# Substitutions in a minibinder against a Bacillaceae HIRAN domain-containing protein

The surface this binder covers on its target, a HIRAN domain-containing protein from Bacillaceae, is mostly loop, with contributions from strand and helix. It offers tyrosine rings to pack against, backbone groups for hydrogen bonding, and charges of both signs.

Target sequence, possibly a single domain of the protein: MSNLTFRVTGVSYENETGKDIQKLLHKIGREIAEEKGIELYSGLSNSEILEYYDEVPEFEDVEFGEYIVFKKDPNNEYDPNAIKVYIELDDELHHIGHVPRKYNKKIGKLLDLDLIDDIEATFTGGKIKKVDYDFEKDKEVVVIKELTLGVEITVHYKDE

Starting 64-residue minibinder: NSEFAALFEAVLERIADMSFEDALKYVDGIAKDILNELGENGEDFVDELEFYFYYVLPKKRKQQ

Modelled complex:
Amino acid sequence: MSNLTFRVTGVSYENETGKDIQKLLHKIGREIAEEKGIELYSGLSNSEILEYYDEVPEFEDVEFGEYIVFKKDPNNEYDPNAIKVYIELDDELHHIGHVPRKYNKKIGKLLDLDLIDDIEATFTGGKIKKVDYDFEKDKEVVVIKELTLGVEITVHYKDE
Amino acid sequence: NSEFAALFEAVLERIADMSFEDALKYVDGIAKDILNELGENGEDFVDELEFYFYYVLPKKRKQQ
Repeated sequence: MSNLTFRVTGVSYENETGKDIQKLLHKIGREIAEEKGIELYSGLSNSEILEYYDEVPEFEDVEFGEYIVFKKDPNNEYDPNAIKVYIELDDELHHIGHVPRKYNKKIGKLLDLDLIDDIEATFTGGKIKKVDYDFEKDKEVVVIKELTLGVEITVHYKDE
Repeated sequence: NSEFAALFEAVLERIADMSFEDALKYVDGIAKDILNELGENGEDFVDELEFYFYYVLPKKRKQQ
């Protein structure tokens, strides 16, 4: 049993239906969290964050590999090995990006041979609560910083 | 990283008027230089540059 980890590429662009992938990922992340009964920001109050100096992402506890679908795009003129990444939610496929080109052939072969045993997916970046100092109030406060919201995928697969 | 953002934009500007074949050689050279210099720290930049080259740029050229 082996694994392969990568970040989905192209998450700052529009998807195949013209939707802003960043807005899509933010919406889907909250929908998945709600569906799975997962509290955002690990359920921590601002007081708890201040007390422990935690930095906590909005989707820290969200694992969503069961929603990931890979589809080949063999008619892509410029990259015939291209593999699109989708999130399937409520029987609808949402295009969120691509497998990095360096892994296209590997993932494509795993799909062809039905060797994928499990998929894990987590969010990276996005909205993050952290402690900062407020000079006007002369005290520590919780602020939200926002980084590009991304998806990290780990594919577990059988050796050939 | 603002240095990677500036480099990314410079590469996009440079290849805008190149043929696909010339742009491929240029992008491939940049990717190799970044990976040689930075190793794993350059992989995300290279992955996103390749995404732009293979998926975004062709769409832009067909729409012009």

The binder's third helix supplies most of the interface, meeting target Arg7, Thr9, Gly10 and Tyr13, the loop around Tyr78 and Asp79, and the stretch from His98 to Lys102. Binder Phe20 reaches target Tyr78 from the second helix. All structures and binding outcomes here are computed predictions, not measurements.

## Candidate 1: p.Asp47Asn + p.Phe51His

With p.Asp47Asn + p.Phe51His, both in helix 3, the binder is predicted to bind far better than the starting design. Asn47 still rests on target Pro100 but gives up the aspartate's salt bridge to Lys102. His51 keeps the phenylalanine's packing against target Thr9, Gly10, Tyr13 and His98, and adds a hydrogen bond to Thr9. Binder Glu50 also gains a salt bridge to target Arg101, and binder Tyr55 a hydrogen bond to target Asn104.

A ring that can hydrogen-bond plausibly suits this partly polar site, though neither substitution can be credited alone. Both are carried forward.

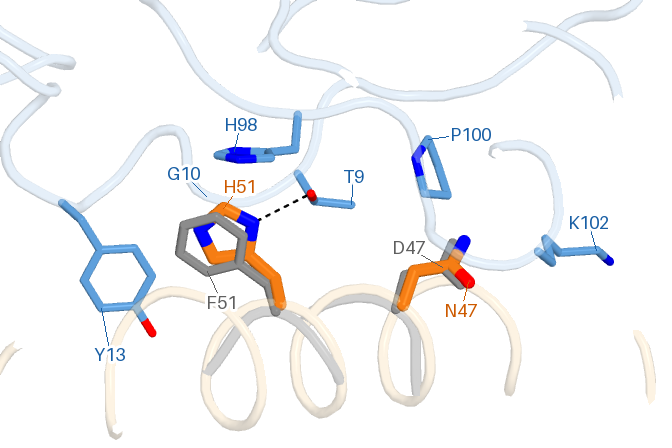
Binder p.Asp47Asn + p.Phe51His, with old side chains in gray, new ones in orange, and target Thr9, Gly10, Tyr13, His98, Pro100 and Lys102 in blue. Each close-up shows one of several predicted models, with close polar atoms joined by dashes; some don't hold up in repeat predictions, and the text doesn't count them.

## Candidate 2: p.Glu48Leu + p.Tyr55Ala

The helix 3 pair p.Glu48Leu + p.Tyr55Ala ranks far lower than the best design so far. The binder cannot be placed reliably, so only the old contacts offer clues. Leucine cannot reproduce Glu48's hydrogen bond to the target Gly10 backbone. Alanine lacks the ring Tyr55 lays against target Asn76, Asp79, Ala82, His98 and Arg101, along with its hydrogen-bonding hydroxyl.

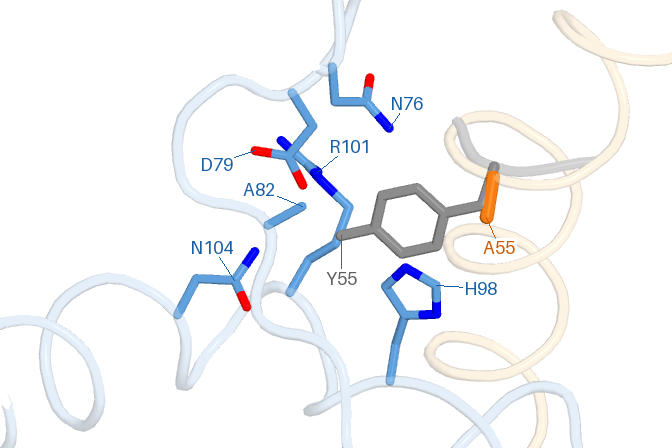
Binder p.Tyr55Ala, overlaid on the earlier design's pose, with target Asn76, Asp79, Ala82, His98, Arg101 and Asn104.

## Candidate 3: p.Asn47Tyr + p.Glu50Gly

Combining p.Asn47Tyr + p.Glu50Gly is expected to hurt binding greatly. No dependable arrangement of the complex emerges. Glycine removes the side chain that pairs with target Arg101 and may loosen helix 3, while tyrosine may be too bulky for asparagine's place against target Pro100.

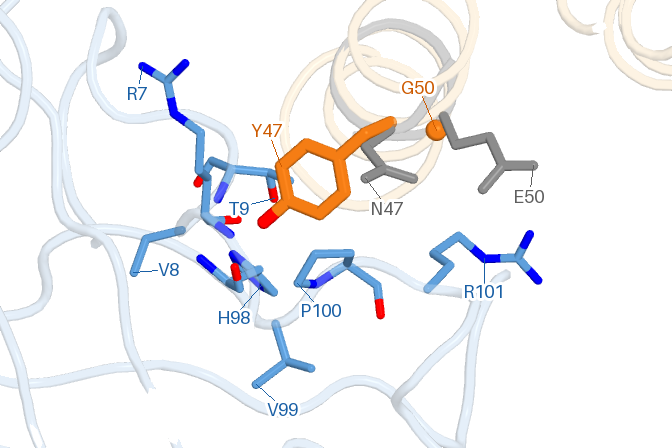
Binder p.Asn47Tyr + p.Glu50Gly, overlaid on the earlier design's pose, near target Arg7, Thr9, Pro100 and Arg101.

## Candidate 4: p.Glu50Asp + p.His51Ile

The candidate carrying p.Glu50Asp + p.His51Ile is a much poorer predicted binder. Its position on the target is uncertain. Aspartate keeps the charge but has less reach toward target Arg101, and branched isoleucine offers neither histidine's flat ring nor its hydrogen bond to target Thr9. Either could contribute.

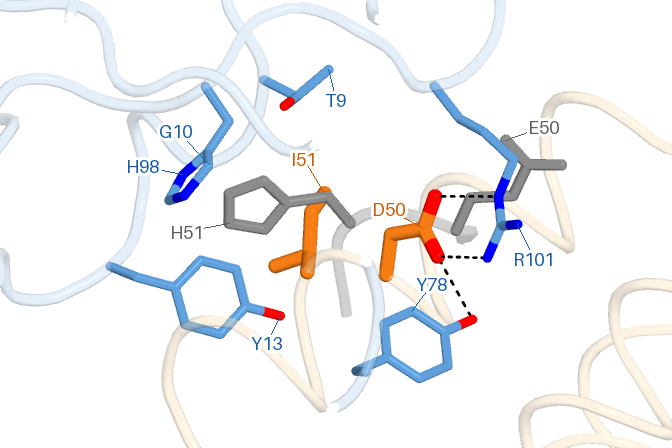
Binder p.Glu50Asp + p.His51Ile with target Thr9, Gly10, Tyr13, Tyr78, His98 and Arg101.

## Candidate 5: p.Val11Ile + p.His51Tyr

Together, p.Val11Ile + p.His51Tyr are predicted to be very damaging. Binder position 11, in helix 1, has no consistent target contact before or after. Tyr51 packs against the same residues as histidine but loses the hydrogen bond to target Thr9.

The larger ring may shift the binder: its Glu48 and Tyr54 stop packing against target Thr9 and Asp79, respectively. New contacts from binder Leu24, Asp28 and Asn47 to target Tyr78, Arg101 and Thr9 do not compensate.

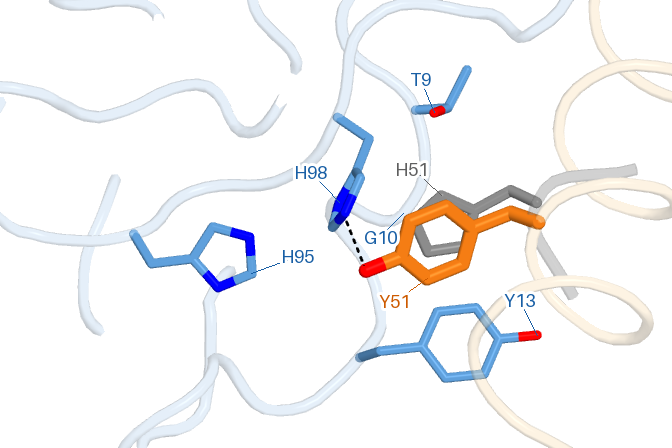
Binder p.His51Tyr among target Thr9, Gly10, Tyr13, His95 and His98.

## Candidate 6: p.Asn47Tyr + p.His51Leu

With p.Asn47Tyr + p.His51Leu, the design is predicted to bind far worse. The modelled complex is too uncertain to show new contacts. Leucine cannot hydrogen-bond to target Thr9 as histidine does, and tyrosine again brings bulk to the position facing target Pro100, so both are suspects.

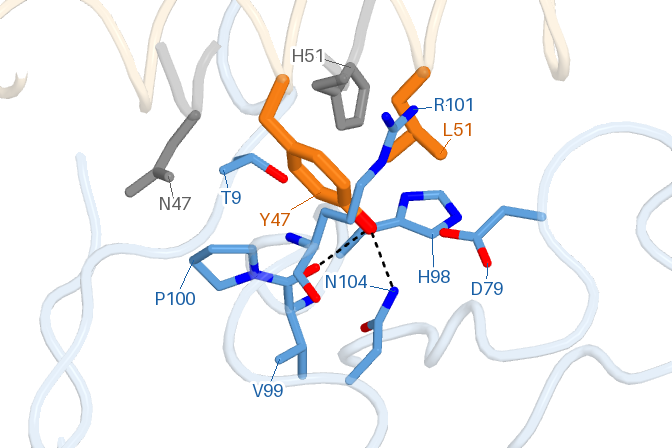
Binder p.Asn47Tyr + p.His51Leu near target Thr9, His98, Pro100 and Arg101.

## Candidate 7: p.Glu48Gln + p.His51Thr

The polar pair p.Glu48Gln + p.His51Thr ranks far lower than the best design so far. Gln48 loses the glutamate's hold on target Thr9 and Gly10. Thr51 still hydrogen-bonds to target Thr9 and touches Tyr13, but no longer reaches Gly10 or His98, suggesting that this bond alone is not enough.

Binder Asp44 also loses its salt bridge to target Arg7, while binder Leu24 and Asp28 again pick up target Tyr78 and Arg101.

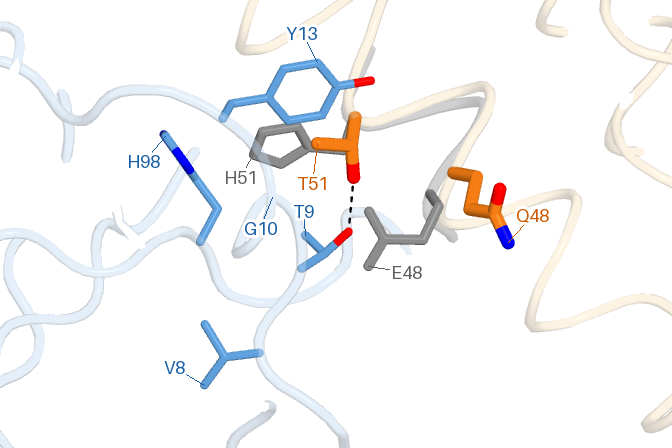
Binder p.Glu48Gln + p.His51Thr beside target Val8, Thr9, Gly10, Tyr13 and His98.

## Candidate 8: p.Glu48Ser + p.Tyr52His

Introducing p.Glu48Ser + p.Tyr52His in helix 3 is expected to hurt badly. The prediction settles on no trustworthy binding mode. Serine is probably too short to reach the target Gly10 backbone, and histidine offers target Tyr13 a smaller, more polar ring than tyrosine does.

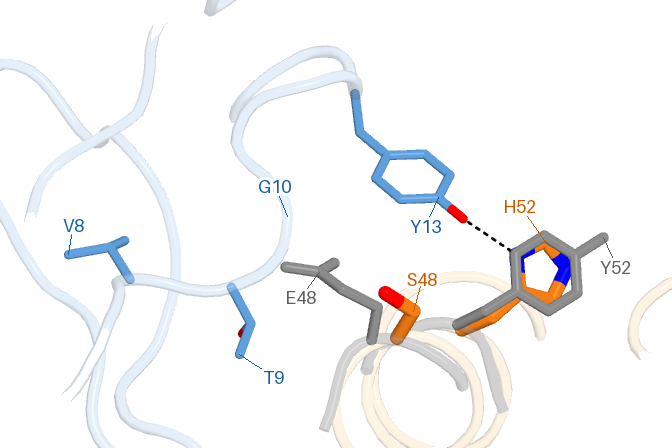
Binder p.Glu48Ser + p.Tyr52His with target Val8, Thr9, Gly10 and Tyr13.

## Candidate 9: p.Glu43Phe + p.Val56Met

The helix 3 substitutions p.Glu43Phe + p.Val56Met give a far poorer predicted binder. Phe43 only grazes target Lys102, where glutamate forms a salt bridge, while Met56 keeps valine's contact with target Tyr13. Binder Tyr54 and Tyr55 lose packing against target Asp79 and Asn76, respectively. These losses may outweigh the gains elsewhere, which include a salt bridge from binder Asp28 to target Arg101.

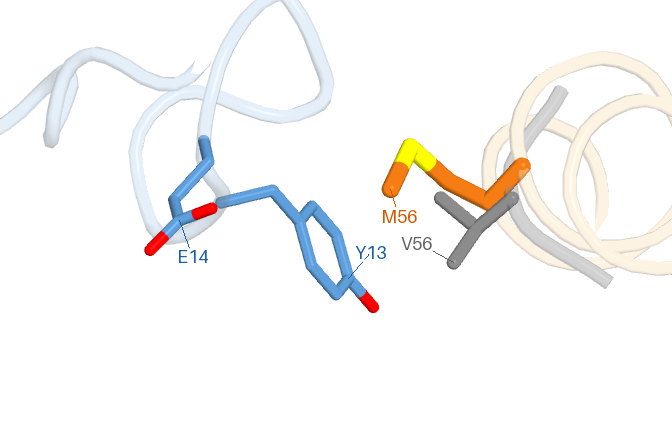
Binder p.Val56Met next to target Tyr13 and Glu14.

## Candidate 10: p.Asp44Glu + p.Glu48Asp

The charge-preserving pair p.Asp44Glu + p.Glu48Asp is predicted to be highly damaging. The longer Glu44 lies against target Arg7 without the former salt bridge, and the shorter Asp48 loses steady contact with target Thr9 and Gly10. Reach and geometry appear to matter on this part of helix 3, even when charge is unchanged.

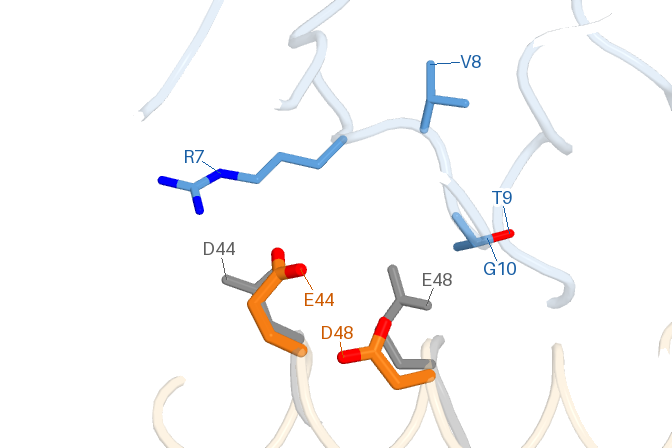
Binder p.Asp44Glu + p.Glu48Asp alongside target Arg7, Val8, Thr9 and Gly10.

## Candidate 11: p.Tyr52Arg + p.Lys59Val

With p.Tyr52Arg + p.Lys59Val in helix 3, the design ranks much lower. Arg52 replaces ring packing against target Tyr13 with a hydrogen bond, possibly a poor trade, and Val59 loses the lysine's faint contact with target Asn15. Binder Glu21, Leu24 and Asp28 gain contacts, but Tyr54 and Tyr55 again lose some packing against the target loop.

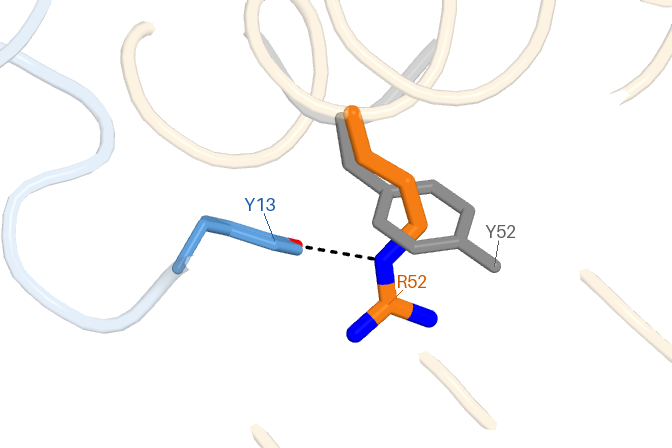
Binder p.Tyr52Arg beside target Tyr13.

## Candidate 12: p.Asn47Phe + p.His51Met

The hydrophobic pair p.Asn47Phe + p.His51Met is expected to hurt severely. Where the binder would sit is unclear. Flexible methionine is probably a poor stand-in for the ring that hydrogen-bonds to target Thr9, and phenylalanine may crowd target Pro100.

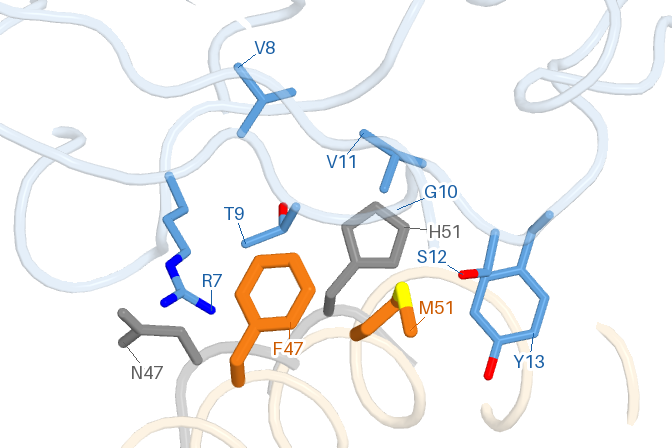
Binder p.Asn47Phe + p.His51Met with the target segment from Arg7 to Tyr13.

## Candidate 13: p.Leu12Val + p.Phe53Leu

With p.Leu12Val + p.Phe53Leu, the binder is predicted to bind better than the best design so far. Neither position 12 in helix 1 nor position 53 in helix 3 consistently touches the target, before or after. Binder Glu50 loses packing against target Arg101 but keeps the salt bridge, and binder Tyr55 loses its hydrogen bond to target Asn104.

The contacts do not explain the gain, although smaller side chains might let the helices settle differently. Both substitutions are carried forward, joining Asn47 and His51.

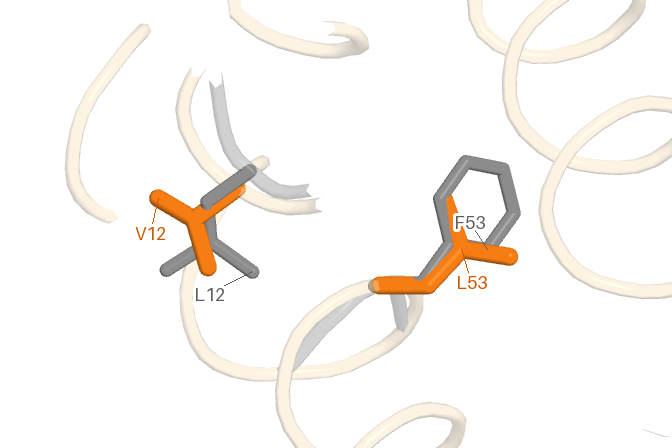
Binder p.Leu12Val + p.Phe53Leu, with no target residue near enough to draw.

## Candidate 14: p.Phe20Ile + p.Tyr55Ser

Against the updated best design so far, p.Phe20Ile + p.Tyr55Ser ranks far lower. No reliable complex is predicted. Isoleucine removes the helix 2 ring that meets target Tyr78. Serine keeps a hydroxyl but probably cannot reach target Asp79 or fill tyrosine's space by Ala82 and His98.

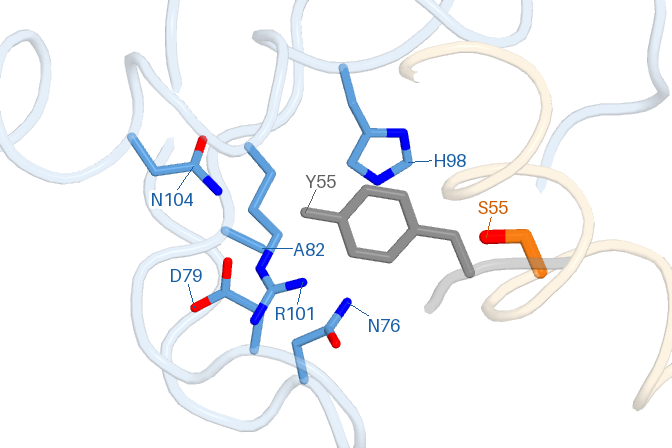
Binder p.Tyr55Ser with target Asn76, Asp79, Ala82, His98, Arg101 and Asn104.

## Candidate 15: p.Phe20Asp + p.Tyr55Lys

The charged pair p.Phe20Asp + p.Tyr55Lys is predicted to be severely damaging. The binder's placement is again unresolved. Lysine could in principle pair with target Asp79, but it lacks tyrosine's flat surface and would bring positive charge near target Arg101. Aspartate likely offers target Tyr78 little to pack against.

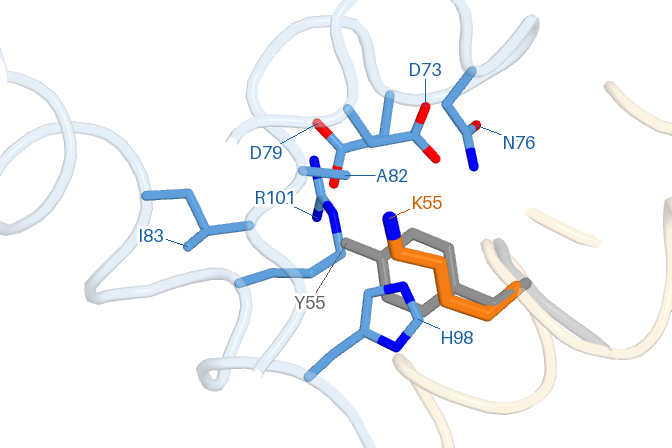
Binder p.Tyr55Lys, overlaid on the earlier design's pose, near target Asn76, Asp79, Ala82, His98 and Arg101.

## Candidate 16: p.Glu43Asp + p.Tyr52Phe

The pair p.Glu43Asp + p.Tyr52Phe is predicted to be tolerated, ranking about level with the best design so far. Asp43 keeps the salt bridge to target Lys102, and Phe52 keeps the packing against target Tyr13, suggesting that the binder's hydroxyl here is dispensable. Neither substitution is carried forward.

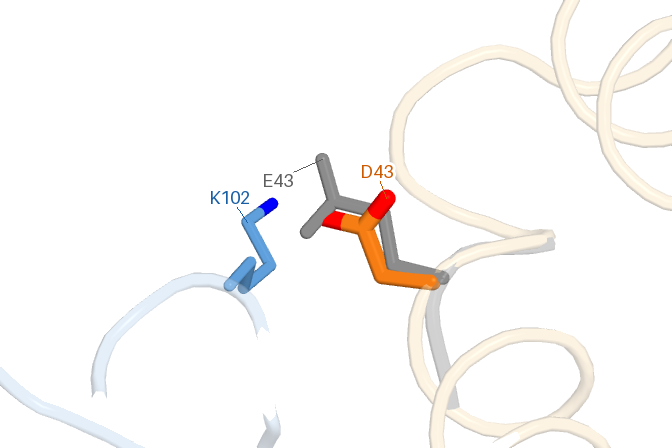
Binder p.Glu43Asp with target Lys102.

## Candidate 17: p.Glu43Asp + p.Tyr52Gly

With p.Glu43Asp + p.Tyr52Gly, the design is predicted to bind far worse. Gly52 scarcely reaches target Tyr13, and binder Asp43 and Asn47 lose their hold on target Lys102 and Pro100. Gains elsewhere, including binder Phe8 against target Tyr13, do not make up for this.

Candidate 16 differs only at position 52, so the drop traces to glycine in this setting, probably through lost packing, a less stable helix, or both.

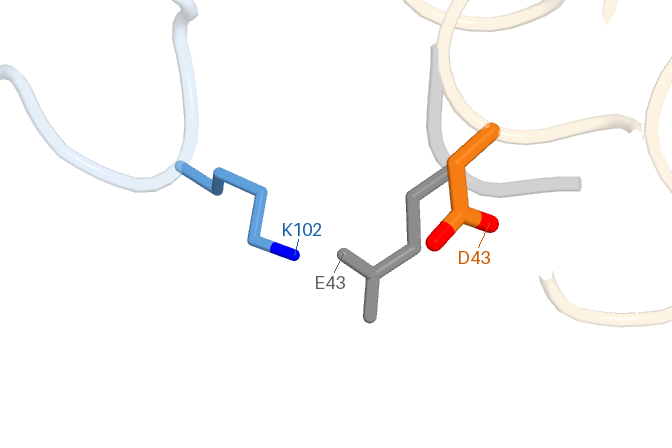
Binder p.Glu43Asp in this candidate, shown with target Lys102.

## Candidate 18: p.Asn47Phe + p.His51Met

Now in a binder carrying Val12 and Leu53, p.Asn47Phe + p.His51Met again ranks far lower than the best design so far. As in candidate 12, no credible placement emerges, and the likely cause is replacing the polar side chains that fit against target Pro100 and Thr9.

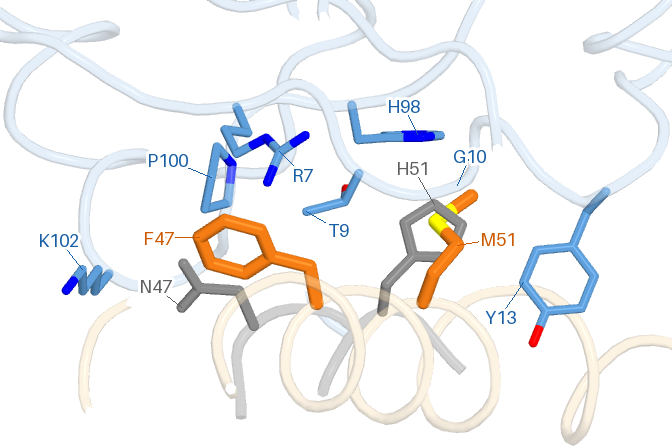
Binder p.Asn47Phe + p.His51Met with target Arg7, Thr9, Gly10, Tyr13, His98, Pro100 and Lys102.

## The resulting design

The overall best is candidate 13, which carries p.Leu12Val + p.Asp47Asn + p.Phe51His + p.Phe53Leu. It ranks far higher than the start, and its interface is predicted with confidence.

Final sequence: NSEFAALFEAVVERIADMSFEDALKYVDGIAKDILNELGENGEDFVNELEHYLYYVLPKKRKQQ

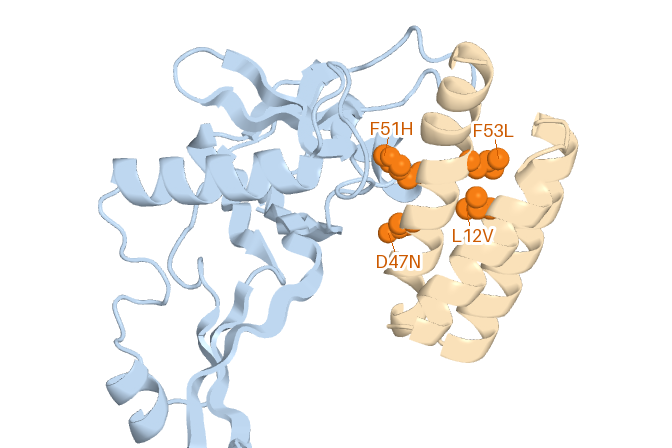
The whole final complex, with the target in pale blue, the binder in pale orange, and side chains that differ from the start as orange spheres.

## What this target wants from a binder

The predictions favor a helix combining close ring packing with polar groups of suitable reach. At its center, binder His51 both packs against and hydrogen-bonds to target Thr9, binder Glu48 reaches the target Gly10 backbone, and a compact Asn47 sits on target Pro100. Binder position 52 favors an aromatic ring, tyrosine or phenylalanine, against target Tyr13. Binder Tyr55 fills the site around target Asp79 and His98, while binder Phe20, Tyr54 and Pro58 cover target Tyr78.

Around these, binder Glu43, Asp44, Glu50 and Lys62 pair with target Lys102, Arg7, Arg101 and Glu77, respectively, and binder Lys59 hydrogen-bonds to the target Asn15 backbone. Aspartate also appears acceptable at binder position 43, and positions away from the interface, such as 12 and 53, deserve attention.

Because the substitutions come in pairs, most single-position preferences remain inferences. With that caution, the predictions disfavor large rings at binder position 47, shortening or neutralizing Glu48, replacing His51, stripping the rings from 20, 52 or 55, and putting glycine in the binding helix. New peripheral contacts are not expected to compensate for disturbing these central ones.